The target is the Mth938-like domain-containing protein.

Target sequence: MIDEYSFGRIVIDGKTYRQDVIVYPDRVKPNWWRREGHSLCLEDLEEVLRDPPEVLVIGTGYVGLMRVPREVREKLEEMGIQVVVEKTGKAYRTFNKLLSEGRRVVAALHLTC

Starting minibinder sequence: SSHFNYEEYKDIEVTFEDVEMMFRSQQRLVRELRRLGLFRGRYRREYARLQRLYRRARRHPNDQRALLEFAIFFEDFYYRGFRMIHEYREAQ

The two are predicted to dock like this:
């Protein structure tokens, strides 16, 4: 469960993270680095795609500057994943809601812009 | 590449309050980079550009193009700065 989010800072199960994260139902991958800092590619999600979730929530940052190219979204959807793309302030609440509803949900969250 | 494309980002809302928060946030990063001996060369020159973009945004706080240009450059600058610290610490 994600407790709170602010620019560059997220608290998950009482632990503070100051770098981008991937949040699974039962664990957190800290220090999520992307090939291109402001644009997502499929290689950035390699670990997630080894065990694809029902829903992938992508947090695009505080003001939404992380791009999710159409072709990336389309390929994820072709793999059977429901993709939700939102600013991180909304995305973490969507993740918590879906998790509480029993969905297999993963969140890939950009914490800064 | 390095060209700012306003049309690509025109639906993203950035306020001057956001720009101020971002600019304040990099102060701690730059202090740490200086302490570690990593604030030099190209990164130092890009910091000078970040400061110029900030001043432009401050003079034109309702100009979405100026605000977005700062935010996009800031994001790349900030991300690379933290990556430099991370890599330095892994090498220790």
């Amino acid at each position: 469960m994600i407790d709170e989010y602010s620019f560059g800072r997220i608290v998950i199960d009482g632990k503070t993270y100051r770098q981008d994260v991937i949040v699974y139902p039962d664990r957190v991958k800290p220090n999520w680095w992307r090939r291109e800092g402001h644009s997502l590619c499929l290689e950035d999600l390699e670990e997630v795609l080894r065990d694809p979730p029902e829903v992938l929530v992508i947090g695009t940052g505080y003001v939404g500057l992380m791009r999710v190219p159409r072709e990336v979204r389309e390929k994820l959807e072709e793999m059977g994943i429901q993709v939700v793309v939102e600013k991180t302030g909304k995305a973490y609440r969507t993740f918590n809601k879906l998790l509480s509803e029993g969905r297999r949900v993963v969140a890939a969250l950009h914490l800064t812009c | 590449s390095s060209h700012f494309n306003y049309e690509e980002y025109k639906d993203i809302e950035v306020t001057f309050e956001d720009v101020e928060m971002m600019f304040r946030s990099q102060q701690r990063l730059v202090r740490e980079l200086r302490r570690l001996g990593l604030f030099r060369g190209r990164y130092r020159r890009e910091y000078a550009r970040l400061q110029r973009l900030y001043r432009r945004a401050r003079r034109h706080p309702n100009d979405q193009r100026a605000l977005l240009e700062f935010a996009i450059f800031f994001e790349d600058f900030y991300y690379r700065g933290f990556r430099m610290i991370h890599e330095y610490r892994e090498a220790q």

All the structures and binding outcomes described here are computed, and none comes from a measurement.

Problem: The starting binder is the first parent sequence. What does His86→Ala, in its third helix, do to it?

Solution: Affinity is expected to stay about the same. His86 rests against the target's Trp33, which the much shorter alanine hardly reaches, so this contact appears dispensable. The parent sequence keeps histidine.

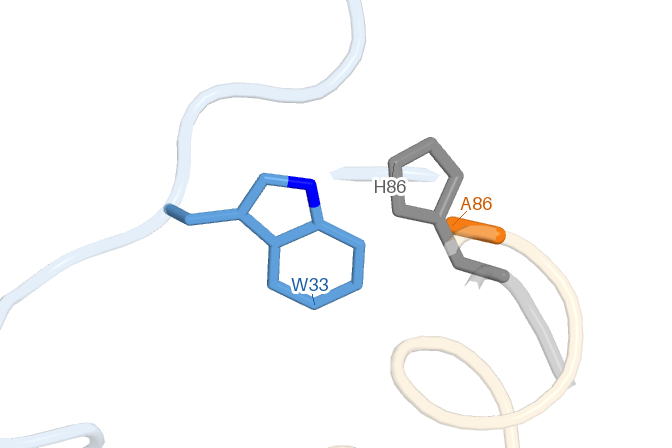
His86→Ala beside target Trp33, with the old side chain in gray, the new one in orange and the target in blue. Here and below, any dashes link polar atoms that lie close in one sampled model; the discussion ignores those that don't recur across predictions.

Problem: How does the binder take Asp18→Tyr in helix 1?

Solution: The swap is expected to reduce affinity and is dropped. Aspartate touches target Val63, and tyrosine reaches Tyr62 as well, but the binder's Val14 loses its hold on Val63. The ring may gain its new contact at the expense of existing packing.

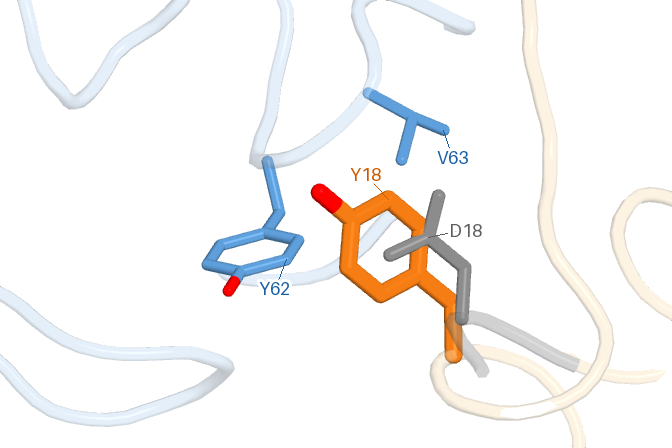
Asp18→Tyr with target Tyr62 and Val63.

Problem: What follows from Met22→Arg, one turn along the same helix?

Solution: A large reduction in affinity is expected, so methionine stays. It lies against the target's Phe7, Val63 and Cys113, a largely nonpolar patch that probably suits a charged group poorly. Arginine loses Val63, as do binder Val14 and Asp18, while binder Tyr78 leaves Phe7. A new hydrogen bond from binder Asp76 to target His38 does not appear to compensate.

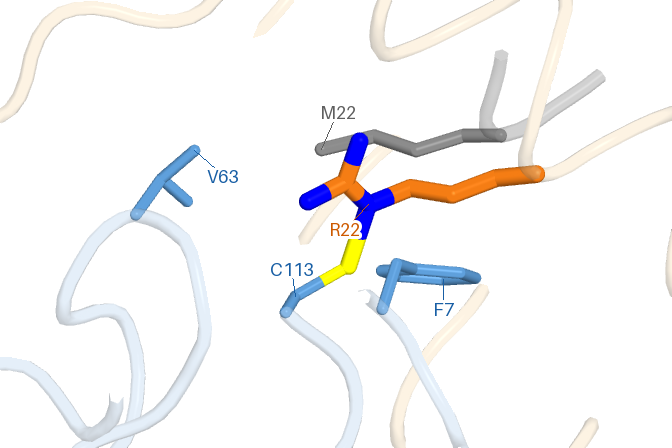
Met22→Arg with target Phe7, Val63 and Cys113.

Problem: Next door, how does Met21→Phe compare with the parent sequence?

Solution: It is expected to reduce affinity and is not kept. Methionine spans target Phe7 and Tyr62, whereas phenylalanine meets only Phe7. Binder Asp18 and Tyr78 also lose touch with target Val63 and Phe7, respectively. A rigid ring may be unable to follow this surface as a flexible chain does.

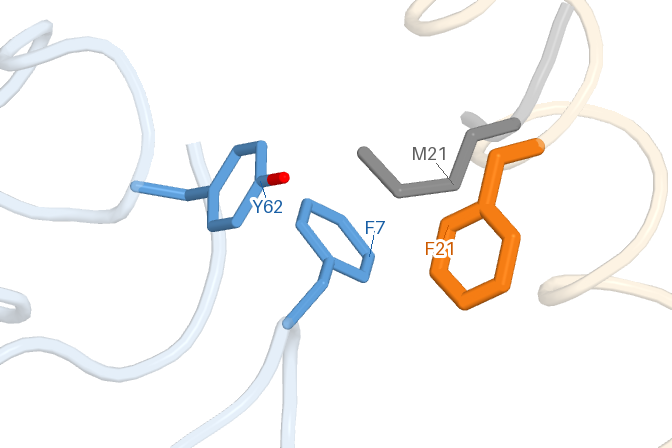
Met21→Phe with target Phe7 and Tyr62.

Problem: What is the effect of Ala71→Phe in helix 3?

Solution: Expected affinity falls sharply, and alanine remains. Alanine only grazes target Leu65 and Cys113. Phenylalanine presses against Val63 and Cys113, and binder Asp18 loses its contact with Val63. The ring is plausibly too bulky for the space.

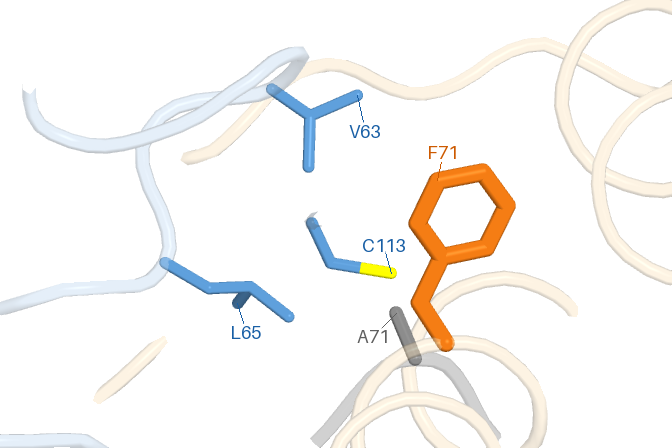
Ala71→Phe with target Val63, Leu65 and Cys113.

Problem: Back in helix 1, what about Met21→Ala?

Solution: This design is expected to have reduced affinity and is set aside. Alanine gives up target Phe7 and Tyr62 and finds no lasting partner. Both replacements for Met21 lose Tyr62, which suggests that reaching across both rings matters.

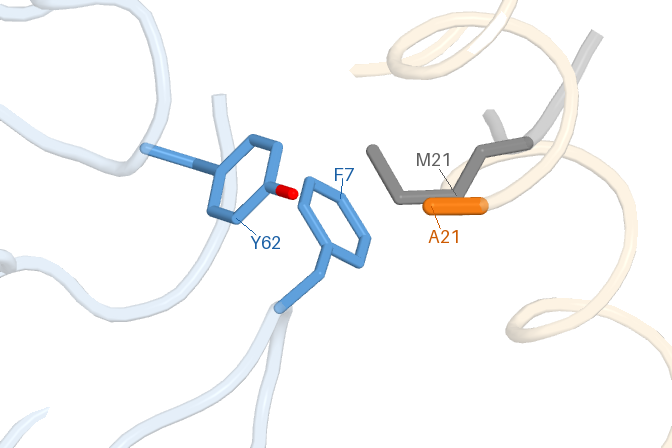
Met21→Ala with target Phe7 and Tyr62.

Problem: How does Arg83→Val in helix 3 fare?

Solution: It is expected to reduce affinity, though with some doubt, and arginine stays. Arginine's long side chain lies against target Trp33. The short, branched valine makes no consistent contact, so lost reach is a likely explanation.

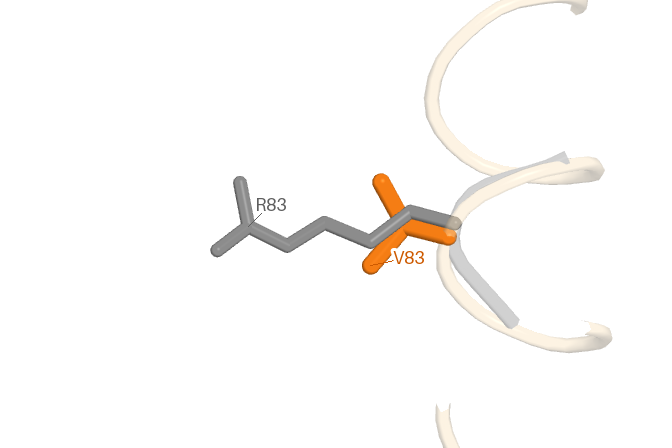
Arg83→Val, with the old binder overlaid on the new pose and no target residue near enough to draw.

Problem: What happens with Ile72→Val, also in helix 3?

Solution: The swap is expected to enhance affinity, and this design becomes the parent sequence. Both side chains sit against target Leu65, so the contacts do not explain the gain. Valine is one carbon smaller and may simply fit more comfortably.

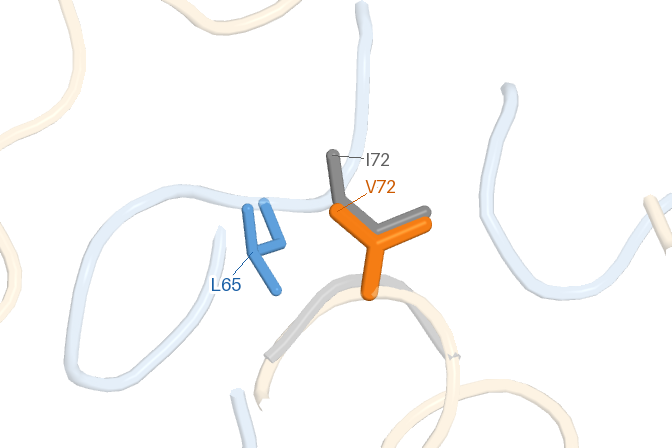
Ile72→Val with target Leu65.

Problem: With Val72 in place, what does Ser1→Gly do at the binder's N-terminus?

Solution: Expected affinity is essentially unchanged, and serine is retained. Neither residue has a lasting contact with the target. Elsewhere, binder His86 picks up target Asn31, with no evident benefit.

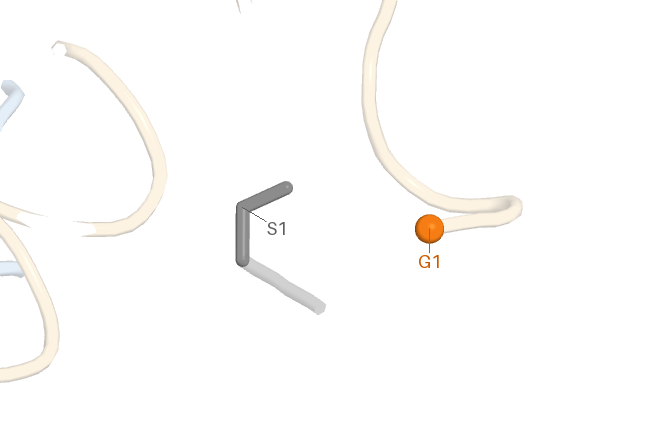
Ser1→Gly, with the old binder overlaid on the new pose and no target residue within drawing range.

Problem: How does helix 3 respond to Ala71→Ile?

Solution: No real change in affinity is expected, so the parent sequence keeps alanine. Isoleucine settles against target Leu65 and Cys113, which alanine only brushes. Binder Glu75 gains contact with target His38 and Leu65, and binder Asp76 hydrogen-bonds to His38. The site seems to tolerate an aliphatic side chain better than the earlier ring, but added contacts need not bring an advantage.

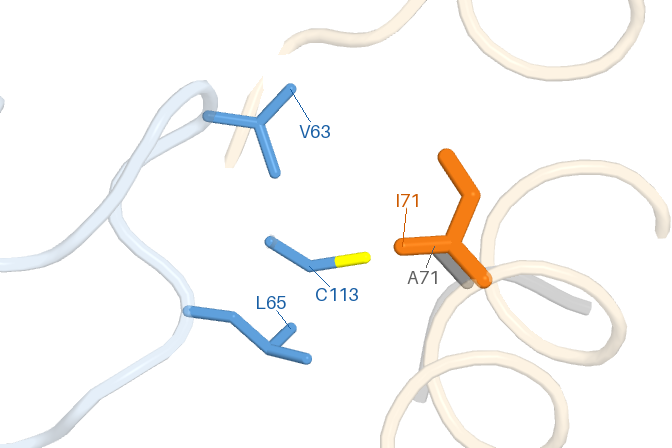
Ala71→Ile with target Val63, Leu65 and Cys113.

Problem: What comes of the charge reversal Arg65→Glu, earlier in helix 3?

Solution: It is expected to leave affinity about where it is and is not adopted. Neither side chain engages the target consistently, which probably explains why the sign of the charge matters so little.

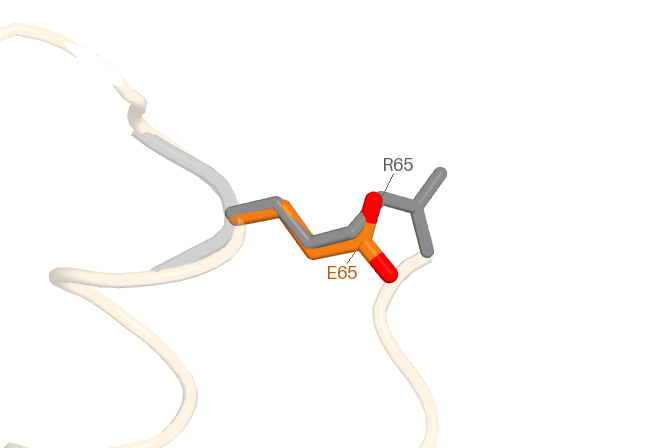
Arg65→Glu, with no target residue close enough to show.

Problem: Toward the other end of that helix, what does Phe82→Gln do?

Solution: Enhanced affinity is expected, and Gln82 joins Val72 in the parent sequence. Phenylalanine simply leans on target Gln19. Glutamine hydrogen-bonds to Gln19 and to the backbone of target Arg18, and it also touches Trp33. Binder Asp76 comes against target His38 too. An amide can both donate and accept hydrogen bonds, which likely suits this polar spot better than a hydrocarbon ring does.

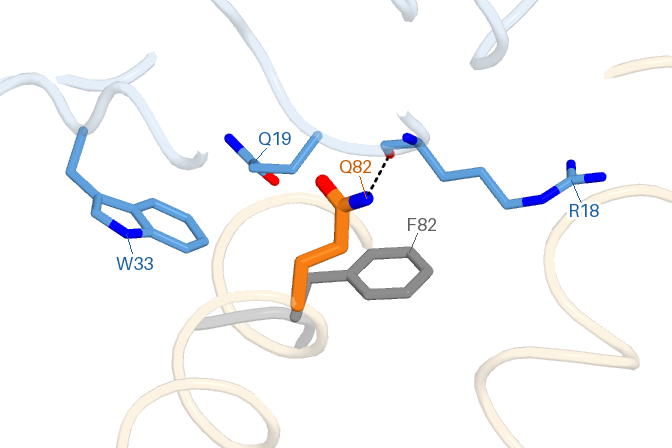
Phe82→Gln with target Arg18, Gln19 and Trp33.

Problem: In the binder's opening loop, how does Glu8→Asn compare?

Solution: Affinity is expected to hold steady, and glutamate stays. Its salt bridge to target Arg67 gives way to a hydrogen bond from the asparagine's backbone, while binder Asp76 no longer rests on target His38. One polar link may roughly stand in for the other.

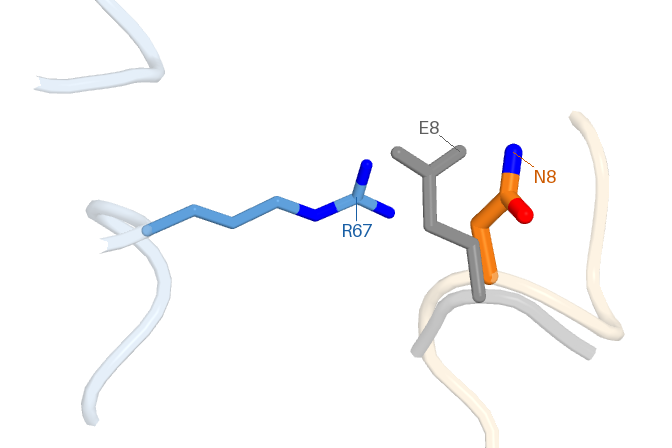
Glu8→Asn with target Arg67.

Problem: What does Arg83→Met mean for helix 3?

Solution: This swap is expected to be neutral for affinity and is not carried forward. Methionine lies against target Trp33 just as arginine does. Set beside the valine design, this suggests that length matters more here than positive charge.

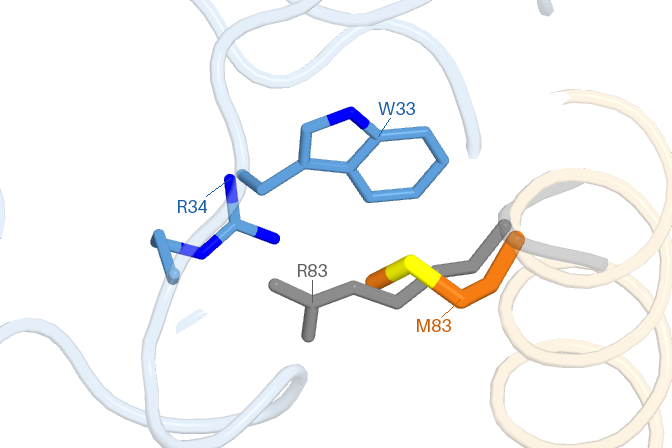
Arg83→Met with target Trp33 and Arg34.

Problem: How does the opening loop take Ile12→Val?

Solution: Expected affinity is much the same, so isoleucine remains. Valine preserves the contacts with target Val63 and Leu65, apparently doing the same nonpolar job. Binder Asp18 gains contact with Val63, while binder Asp76 loses its packing against target His38.

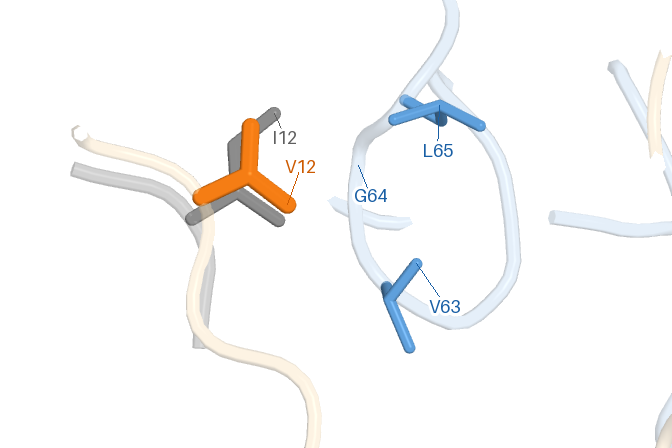
Ile12→Val with target Val63, Gly64 and Leu65.

Problem: And what of Ile12→Trp at the same position?

Solution: It is expected to reduce affinity, and the parent sequence stands. Where isoleucine rests on target Val63 and Leu65, tryptophan lies on Gly64 and Leu65 and hydrogen-bonds to the backbone of Val63 and Gly64. Binder Asp18 gains Val63, but binder Val72 and Asp76 stop packing against target Leu65 and His38, respectively. The large ring may disturb more than its hydrogen bonds repay.

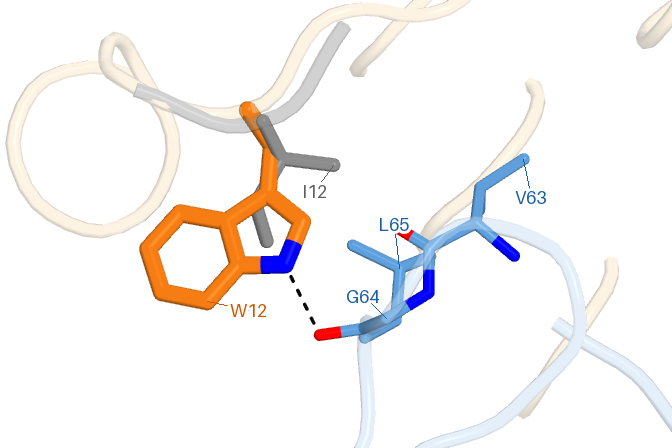
Ile12→Trp with target Val63, Gly64 and Leu65.

The best design overall carries Ile72→Val and Phe82→Gln, which together are expected to enhance affinity greatly over the start. Its interface is predicted with confidence.

Final sequence: SSHFNYEEYKDIEVTFEDVEMMFRSQQRLVRELRRLGLFRGRYRREYARLQRLYRRARRHPNDQRALLEFAVFFEDFYYRGQRMIHEYREAQ

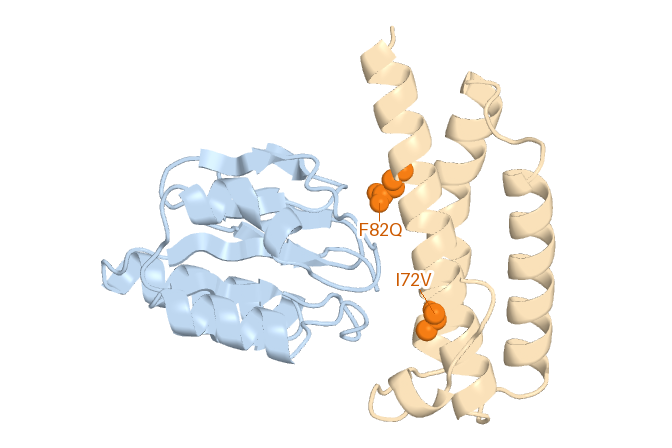
The final complex, with the target in pale blue, the binder in pale orange and the changed side chains, Val72 and Gln82, as orange spheres.

The predictions favor a binder that covers the target's Phe7, Tyr62, Val63, Leu65 and Cys113 with well-fitted nonpolar side chains. That means flexible methionines at binder positions 21 and 22, isoleucine or valine at 12, alanine or isoleucine at 71, and valine at 72.

Beside this patch, they favor glutamine at binder position 82, hydrogen-bonding to target Gln19 and the Arg18 backbone, and probably a long side chain at 83 to reach target Trp33. The modelled interface also has binder Glu75 hydrogen-bonding to target His110, Thr112 and the Cys113 backbone, with binder Phe74, Tyr78 and Tyr79 supplying aromatic packing, although no swap tests these positions.

The changes to avoid, according to the predictions, are arginine at binder position 22, shortening to alanine at 21 or probably to valine at 83, and bulky aromatic rings at 12, 18, 21 and 71, even where they make new contacts.